# Tuning a minibinder against a RelE/ParE family toxin

The target is a type II toxin-antitoxin system RelE/ParE family toxin from Cyanophyceae.

Target sequence: MTGSQKCLKVPTRNFERWLKRLIKRYKGSGNKQAFQMFISQLIDNLCIDPRPSNSALEPIPGKMTLPQELEFRKLRFAMPGLRGASGQGRLMYLINSVQNPIIIILVWIYTHEEFEGRPDEKSLQAALQDAINSLPGETDSSDNNGSSRQI

Starting binder: DEDDEKELDGPFYRARYRLKDGTYLILQEMPDASDPDDPDFKKVNIALVDKKGNITVFDADEVDKLSDEGKKALKKFKKKVKKKLKELDDDDD

Predicted complex (target, then binder):
């Protein structure tokens, strides 16, 4: 039974920058558009099933902790028309499915051409902290670190 | 006046509009622009955030549930995204 479930997508600045990098691998506006729609559909599918079989829990960097309602995951996908390391796509995201709507925070997108494993520890910590600070309604008077200016 | 659309350079087109009652509307989409004269916004993500931080999401077919101010903001968002998509199509180097 597939009920309609409301979802908010939260693309982070880091995710958008890296998505632009991947788009540039495709020549011609038609191929770029097709790739963008492919990624858009992957994200929409996460709204329907936030834990698909081609995703897994991703280890949290170092000494960082996440709010208990957030789950860090990595989705594996094939880059259309590419092979080898450059065809091995990865989308890192946070989910919050304990509230309504489901919130999908898009943290990073890359291939094994850029990172054999994953982005370096420090950069990933920064991206995750920025993603946490991007949540609507969470930045009021919090002691959360990151880009909050009230610390 | 609409600096909230600073992120209209794609591929996610995003805007945030503050409404008179202190709530704000988040609009975002990676539209299907295979035809830049008629981009498809059927997957636009619409979220209303109230003063307490409660989030209400509207599907693209639930636009009639938005306030008049919210509907105007959505129409303006679509118009600005269309303009950007046409500019990108004309700039085809």
């Amino acid at each position: 039974m597939t009920g309609s479930q409301k979802c908010l997508k939260v693309p982070t600045r880091n995710f958008e920058r890296w998505l632009k990098r991947l788009i540039k691998r495709y020549k011609g506006s038609g191929n770029k558009q097709a790739f963008q729609m492919f990624i858009s559909q992957l994200i929409d599918n996460l709204c329907i099933d936030p834990r698909p079989s081609n995703s897994a829990l991703e280890p949290i960097p170092g000494k960082m902790t996440l709010p208990q309602e957030l789950e860090f995951r990595k989705l594996r996908f094939a880059m259309p028309g590419l092979r080898g390391a450059s065809g091995q796509g990865r989308l890192m995201y946070l989910i919050n499915s304990v509230q309504n709507p489901i919130i999908i925070i898009l943290v990073w997108i890359y291939t094994h051409e850029e990172f054999e494993g994953r982005p370096d520890e420090k950069s990933l910590q920064a991206a995750l902290q920025d993603a946490i600070n991007s949540l609507p309604g969470e930045t009021d008077s919090s002691d959360n670190n990151g880009s909050s200016r009230q610390i | 006046d609409e600096d909230d659309e600073k992120e209209l350079d794609g591929p996610f087109y995003r805007a945030r509009y503050r409404l008179k009652d202190g709530t704000y509307l988040i609009l975002q989409e990676m539209p299907d622009a295979s035809d830049p004269d008629d981009p498809d916004f059927k997957k636009v993500n619409i979220a209303l955030v109230d003063k307490k931080g409660n989030i209400t999401v509207f599907d693209a077919d639930e636009v009639d549930k938005l306030s008049d101010e919210g509907k105007k903001a959505l129409k303006k968002f679509k118009k600005k995204v269309k303009k950007k998509l046409k500019e990108l199509d004309d700039d085809d180097d």

Every structure and binding outcome here is a computed prediction, not a measurement.

## 1. R14V and I26T

Do R14V and I26T raise, lower or preserve predicted binding?

Prediction: They lower it, so the starting design remains the reference, meaning the best design so far. The binder's Arg14 forms a salt bridge with target Glu16 and a hydrogen bond to the backbone of target Pro11. Valine still touches that proline but can make neither polar link. On the next strand, the smaller Thr26 loses isoleucine's contact with target Pro136.

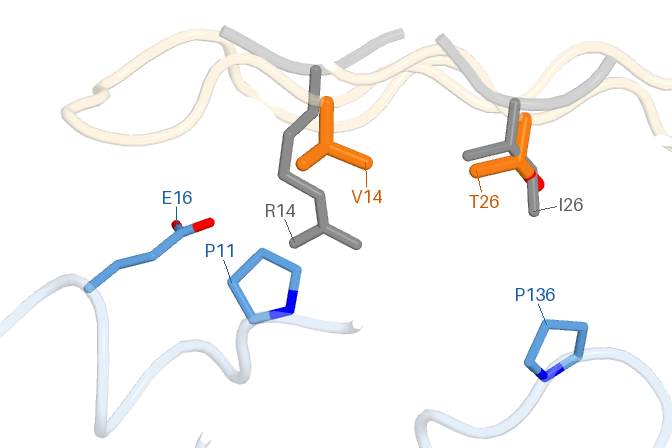
R14V and I26T near Pro11, Glu16 and Pro136, with old side chains gray, new ones orange and target residues blue. Each close-up shows one of several predicted models, with close polar atoms joined by dashes; only those that persist from model to model count as bonds in the text.

## 2. D32V and A47K

Do D32V and A47K reduce the binder's modelled hold on the target?

Prediction: Yes, greatly. Both positions keep their target partners, Met37 and Leu8 respectively, but the binder shifts and its Arg14 loses the backbone hydrogen bond. A long, charged lysine may fit poorly beside hydrophobic Leu8, though its effect cannot be separated from that of D32V.

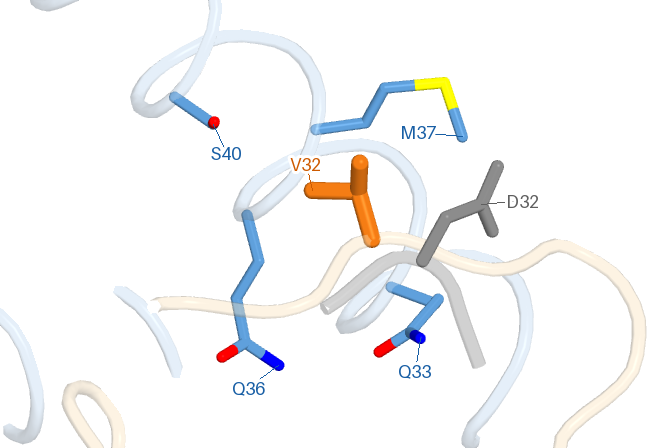
D32V beside target Gln33, Gln36, Met37 and Ser40.

## 3. E7D and N45Q

With E7D and N45Q, should we expect a stronger or weaker binder?

Prediction: Stronger, and this mutant becomes the reference. Asn45, on the binder's third strand, hydrogen-bonds to the backbone of target Cys7 and Lys9 and rests against Leu8. Glutamine, one carbon longer, gives up the Cys7 bond, keeps the rest and adds packing against Lys9. That fit plausibly explains the gain, since binder loop position 7 has no lasting target contact before or after.

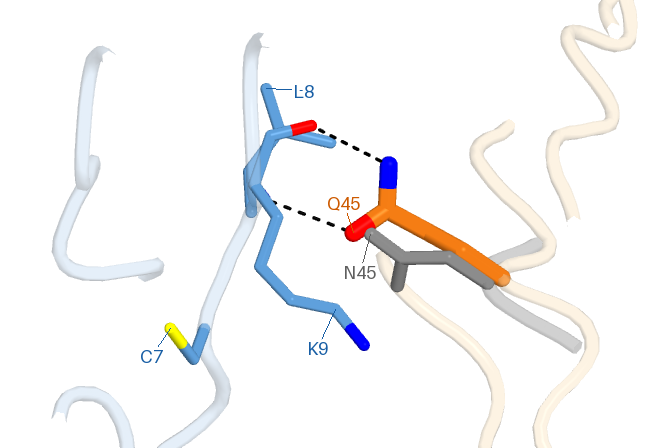
N45Q beside target Cys7, Leu8 and Lys9.

## 4. I55V and V57A

Is the mutant with I55V and V57A predicted to outperform the reference?

Prediction: No, it underperforms. Ile55 and Val57, on the binder's fourth strand, both lie against target Leu8 and Pro101. Their shorter replacements keep Pro101 but no longer reach Leu8. Val55 picks up target Pro136, apparently too little to make up for the thinner hydrophobic cover.

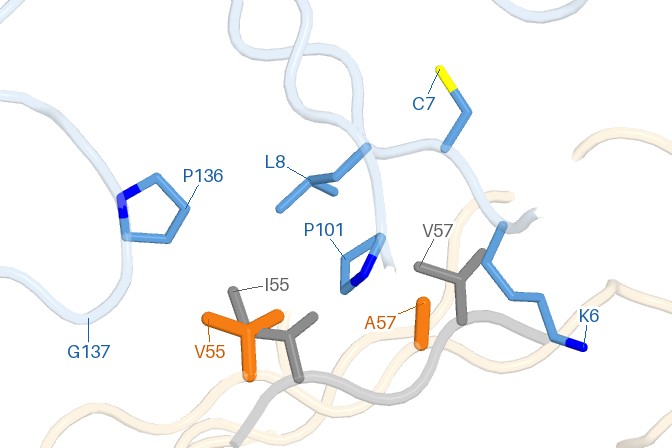
I55V and V57A among target Lys6, Leu8, Pro101 and Pro136.

## 5. Q45K and E62S

What is the verdict on Q45K and E62S?

Prediction: Highly detrimental. The binder's Lys45 only grazes target Lys9, losing glutamine's backbone hydrogen bond and Leu8 packing. In a binder loop, Ser62 trades glutamate's salt bridge to target Lys6 for contact with Met1. Both changes also make the binder less negative near target lysines, which may add to the cost.

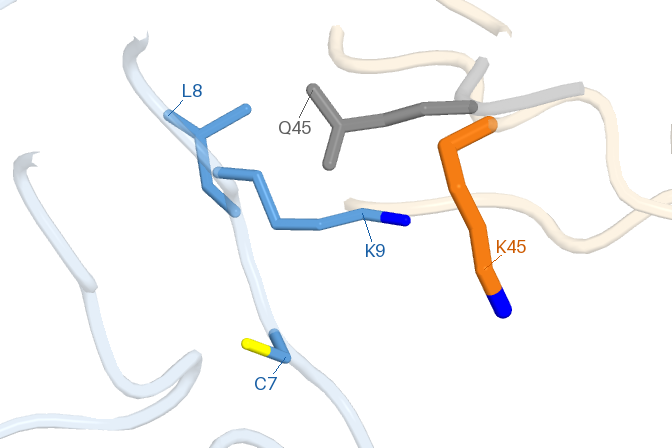
Q45K beside target Cys7, Leu8 and Lys9.

## 6. P31V and Q45S

Is computed binding raised, lowered or preserved by P31V and Q45S?

Prediction: Lowered. Binder loop position 31 bonds to target Gln33 through its backbone, and valine retains that link. The likelier cause is Ser45, which is polar but seems too short to replace glutamine: it loses target Lys9 and scarcely reaches Leu8.

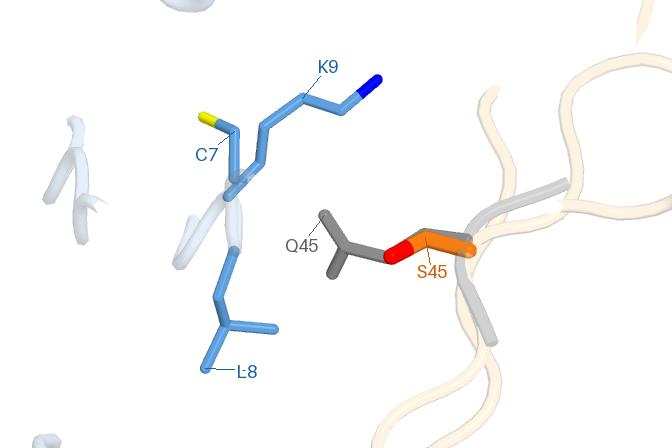
Q45S beside target Cys7, Leu8 and Lys9.

## 7. R16K and Q28D

Do R16K and Q28D loosen the predicted hold?

Prediction: Yes, the hold is reduced. Gln28, on the binder's second strand, hydrogen-bonds to the backbone of target Lys9 and packs against target Pro11. Aspartate, shorter and lacking an amide hydrogen to donate, merely brushes both. On the first strand, R16K removes only a marginal contact with target Asp140.

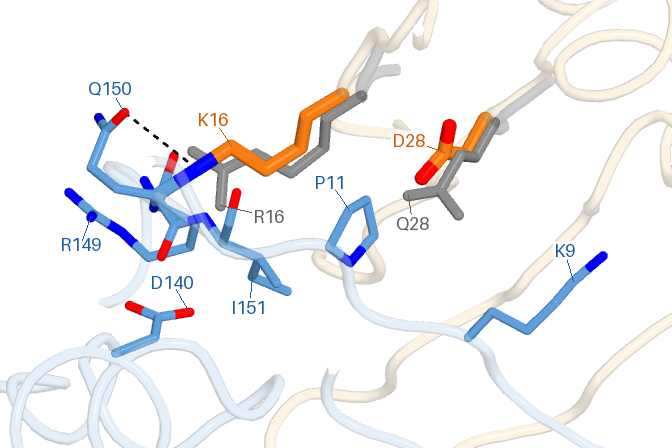
Q28D and R16K with target residues including Lys9, Pro11 and Asp140.

## 8. R16K and Q45N

Would R16K with Q45N give a stronger or weaker binder in the model?

Prediction: Weaker. Returning binder position 45 to asparagine restores the backbone bond to target Cys7 but sacrifices packing against Lys9. Extra hydrogen bonding evidently need not mean a better fit. The binder's Lys16 again has no lasting target contact and may share the blame.

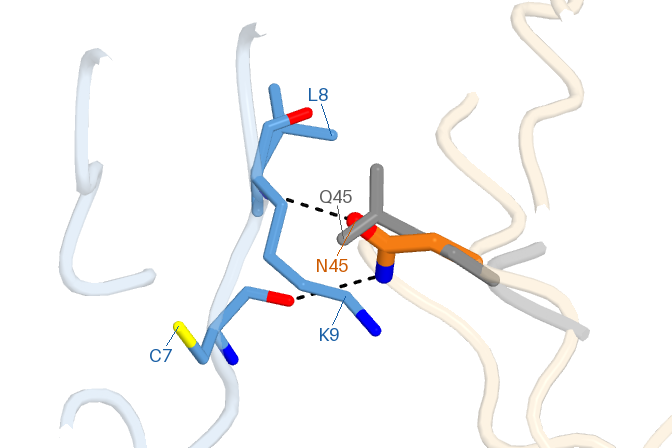
Q45N beside target Cys7, Leu8 and Lys9.

## 9. I26Y and G70A

Is the mutant with I26Y and G70A predicted to outperform the reference?

Prediction: Yes, and it becomes the new reference, retaining E7D and N45Q. The binder's Tyr26 meets target Pro136 as isoleucine does, while Ala70, like glycine, has no lasting target contact. The binder shifts, and its Pro31 loses the bond to target Gln33. These contacts do not explain the gain. Aromatic rings often stack well on proline, and alanine may steady the helix containing position 70, so either change could help.

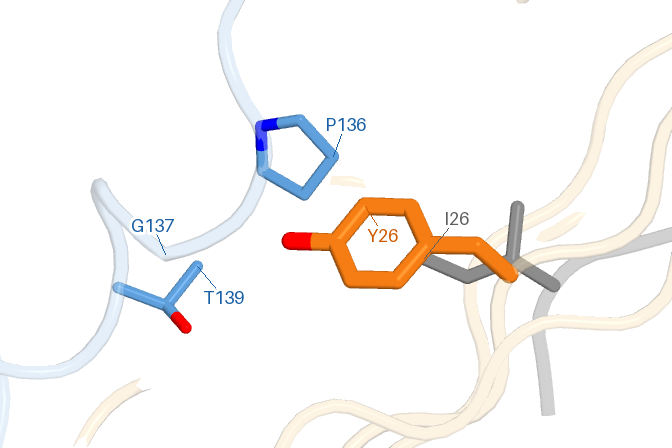
I26Y beside target Pro136, Gly137 and Thr139.

## 10. A33V and V57L

What is the verdict on A33V and V57L?

Prediction: Detrimental, despite new contacts. In a binder loop, Val33 adds a backbone hydrogen bond to target Gln33, while Leu57 adds packing against target Cys7. However, the binder moves and its Ile55 loses target Leu8, suggesting that the added bulk disturbs an existing fit.

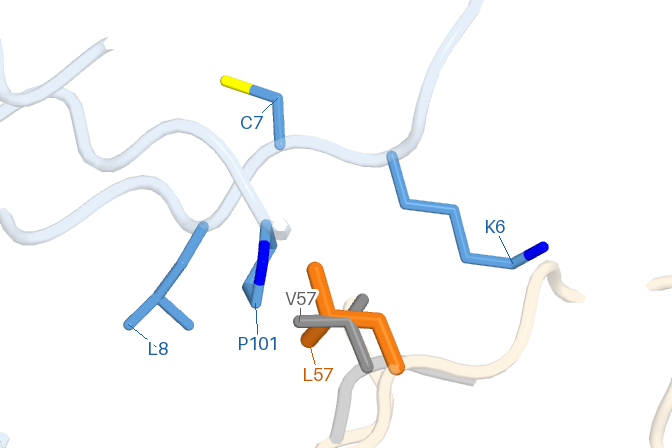
V57L among target Lys6, Cys7, Leu8 and Pro101.

## 11. Q28Y and V57L

Do Q28Y and V57L raise, lower or preserve modelled binding?

Prediction: They lower it. The binder's Tyr28 lies against target Leu8 and Pro11 but forfeits the backbone bond to Lys9. Leu57 again reaches target Cys7, and again the binder shifts and Ile55 comes off Leu8. The repetition hints that leucine crowds this patch.

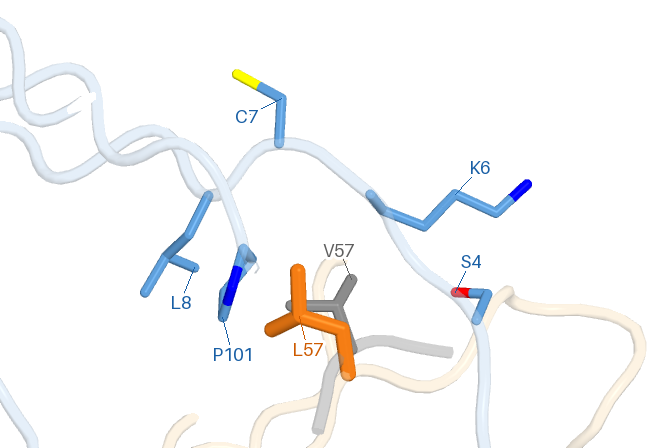
V57L with target Ser4, Lys6, Cys7, Leu8 and Pro101.

## 12. R16E and Q45L

Are R16E and Q45L expected to reduce the binder's hold?

Prediction: Yes, sharply. The binder's Leu45 still touches target Leu8, but its hydrocarbon side chain cannot hydrogen-bond to the Lys9 backbone. Glu16 also loses the contact that Arg16 makes with target Thr139 in the current reference, and the binder settles differently.

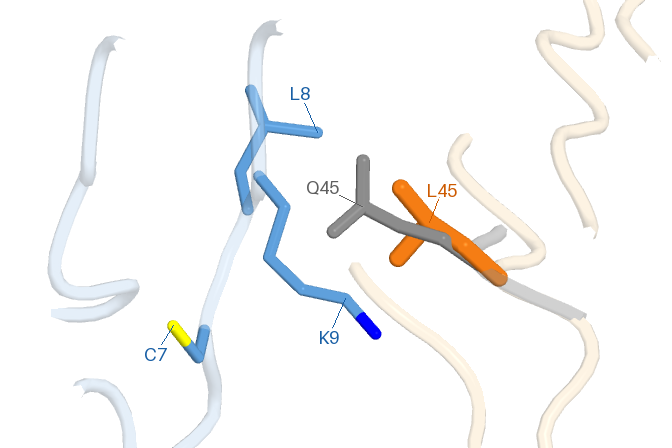
Q45L beside target Cys7, Leu8 and Lys9.

## 13. Y26M and I55M

With Y26M and I55M, should we expect a stronger or weaker binder?

Prediction: Weaker. The binder's Met26 still meets target Pro136, while Met55 keeps target Leu8 but trades Pro101 for Pro136 as the binder shifts. Flexible methionines may pack less snugly here than a flat ring and a branched side chain.

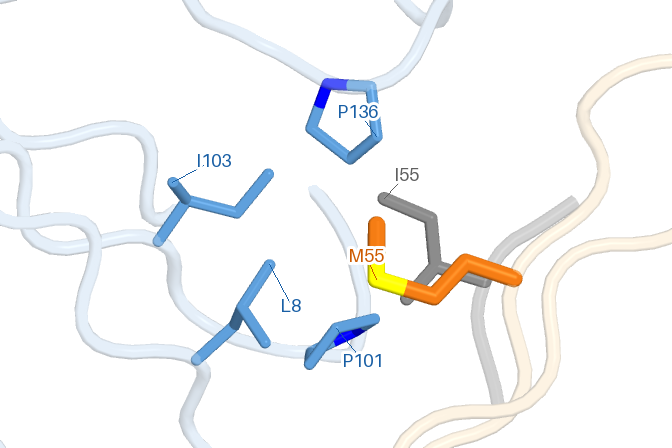
I55M among target Leu8, Pro101, Ile103 and Pro136.

## 14. Y17W and E62L

Is the mutant with Y17W and E62L predicted to outperform the reference?

Prediction: No, it underperforms. The binder's uncharged Leu62 cannot keep the salt bridge to target Lys6, and Val57 loses contact with that lysine too. Position 17, on the binder's first strand, has no lasting target contact either way, although tryptophan could affect the fold.

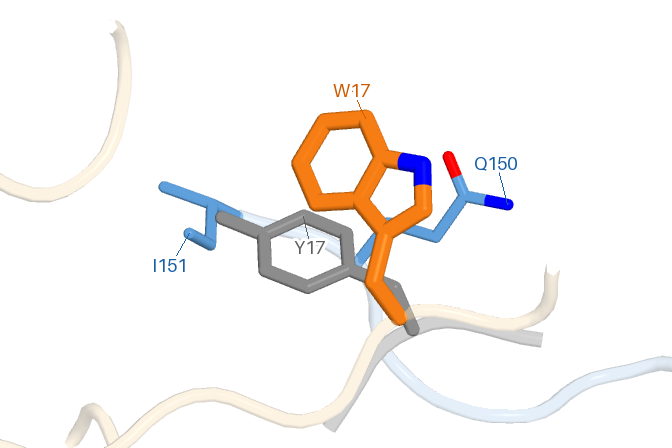
Y17W with target Gln150 and Ile151.

## 15. Q28R and Q45A

What is the verdict on Q28R and Q45A?

Prediction: Severely detrimental. In the reference, both binder glutamines hydrogen-bond to the backbone of target Lys9. Arg28 retains only packing against target Pro11, and little Ala45 makes no persistent contact. The binder shifts, plausibly because this anchor is gone.

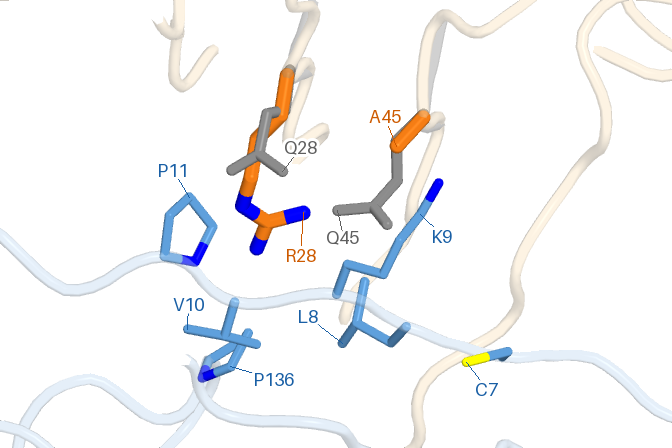
Q28R and Q45A with target Cys7 through Pro11, and Pro136.

## 16. M30Y and Q45W

Is computed binding raised, lowered or preserved by M30Y and Q45W?

Prediction: Greatly lowered. The binder's Met30 reaches from a loop to Gln36, Ile39 and Ser40 on a target helix. Tyrosine loses Ile39 but gains a hydrogen bond to the Gln36 backbone. Bulky Trp45 touches target Lys9 without bonding to it and loses Leu8. The binder moves, and earlier mutants make position 45 the stronger suspect.

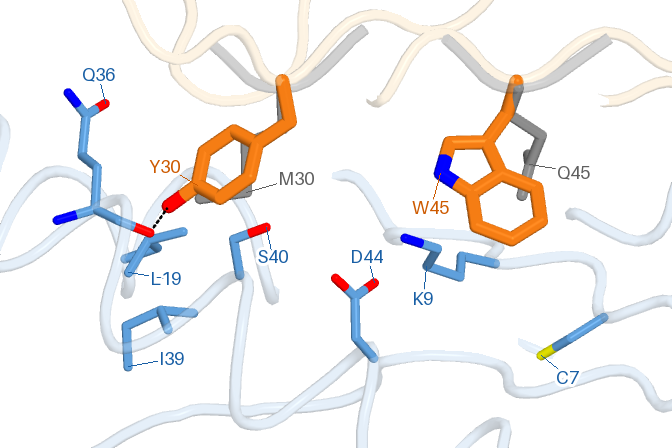
M30Y and Q45W with target residues including Lys9, Gln36, Ile39 and Ser40.

## 17. D7K and A33S

Do D7K and A33S loosen the predicted hold?

Prediction: No, the hold is about the same, and the reference stays. The binder's Lys7 brings a positive charge near target Arg13, and Ser33 only skims target Gln33 and Met37, where alanine packs against Gln33. Although the binder shifts, these loop positions seem tolerant, perhaps because water screens the like charges.

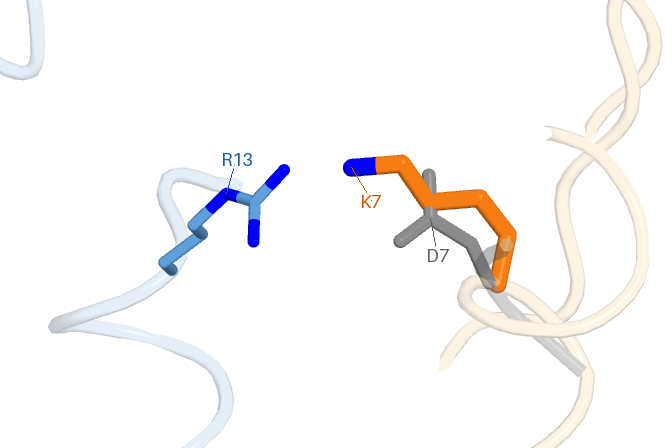
D7K near target Arg13.

## 18. Q45I and E62K

Would Q45I with E62K give a stronger or weaker binder in the model?

Prediction: Far weaker. No reliable bound arrangement emerges, so the new contacts are unknown. On chemical grounds, the binder's Ile45 cannot supply glutamine's hydrogen bond to target Lys9, and Lys62 could turn the attraction to target Lys6 into repulsion.

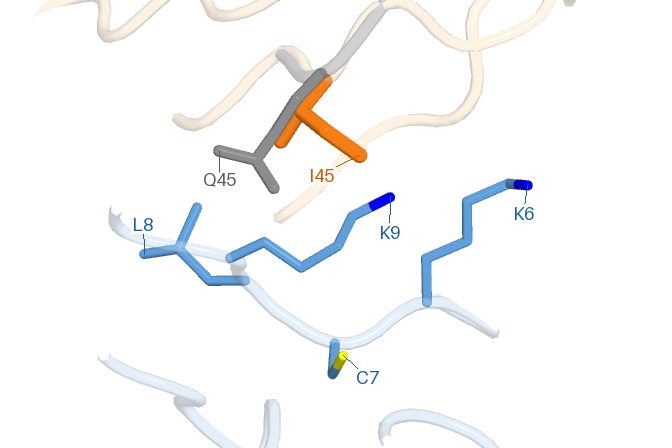
Q45I with target Lys6, Cys7, Leu8 and Lys9.

## The best design

Mutant 9 is the overall best. It carries E7D, I26Y, N45Q and G70A, and is predicted to bind far better than the starting design.

Final sequence: DEDDEKDLDGPFYRARYRLKDGTYLYLQEMPDASDPDDPDFKKVQIALVDKKGNITVFDADEVDKLSDEAKKALKKFKKKVKKKLKELDDDDD

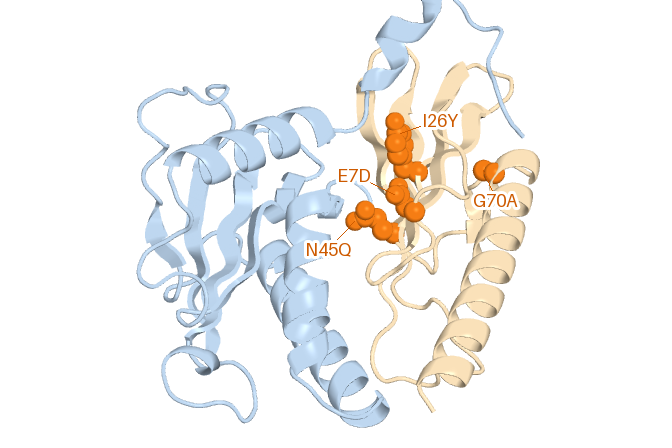
The whole final complex, with the target pale blue, the binder pale orange and side chains that differ from the start as orange spheres.

## What this target wants from a binder

The predictions favor a binder whose strands engage the target from Lys6 to Pro11. Binder Gln28 and Gln45 hydrogen-bond to the backbone of target Lys9, while Arg14 bonds to the backbone of target Pro11 and pairs with Glu16. Changes always come in pairs here, so individual roles are inferred, but the case for Gln45 is strongest. Every mutant replacing it fares worse, and only glutamine combines that hydrogen bond with packing against both Leu8 and Lys9.

Around this anchor, the models favor closely sized side chains: binder Ile55 and Val57 over target Leu8 and Pro101, and possibly an aromatic ring at binder position 26 against target Pro136. Charges are best kept complementary, with binder Asp59 and Glu62 facing target Lys6. The binder's loops complete the modelled interface: Asp9 and Lys43 pair with target Lys20 and Asp44 respectively, and binder Pro11, Phe12 and Met30 lie against target helices. Of those last loop residues, only Met30 is varied here.

The predictions argue against replacing either glutamine, removing the charge at binder positions 14 or 62, shrinking or lengthening the side chains at 55 and 57, and placing lysine at 47 beside target Leu8. They favor preserving the backbone bonds and snug packing over adding contacts at their expense.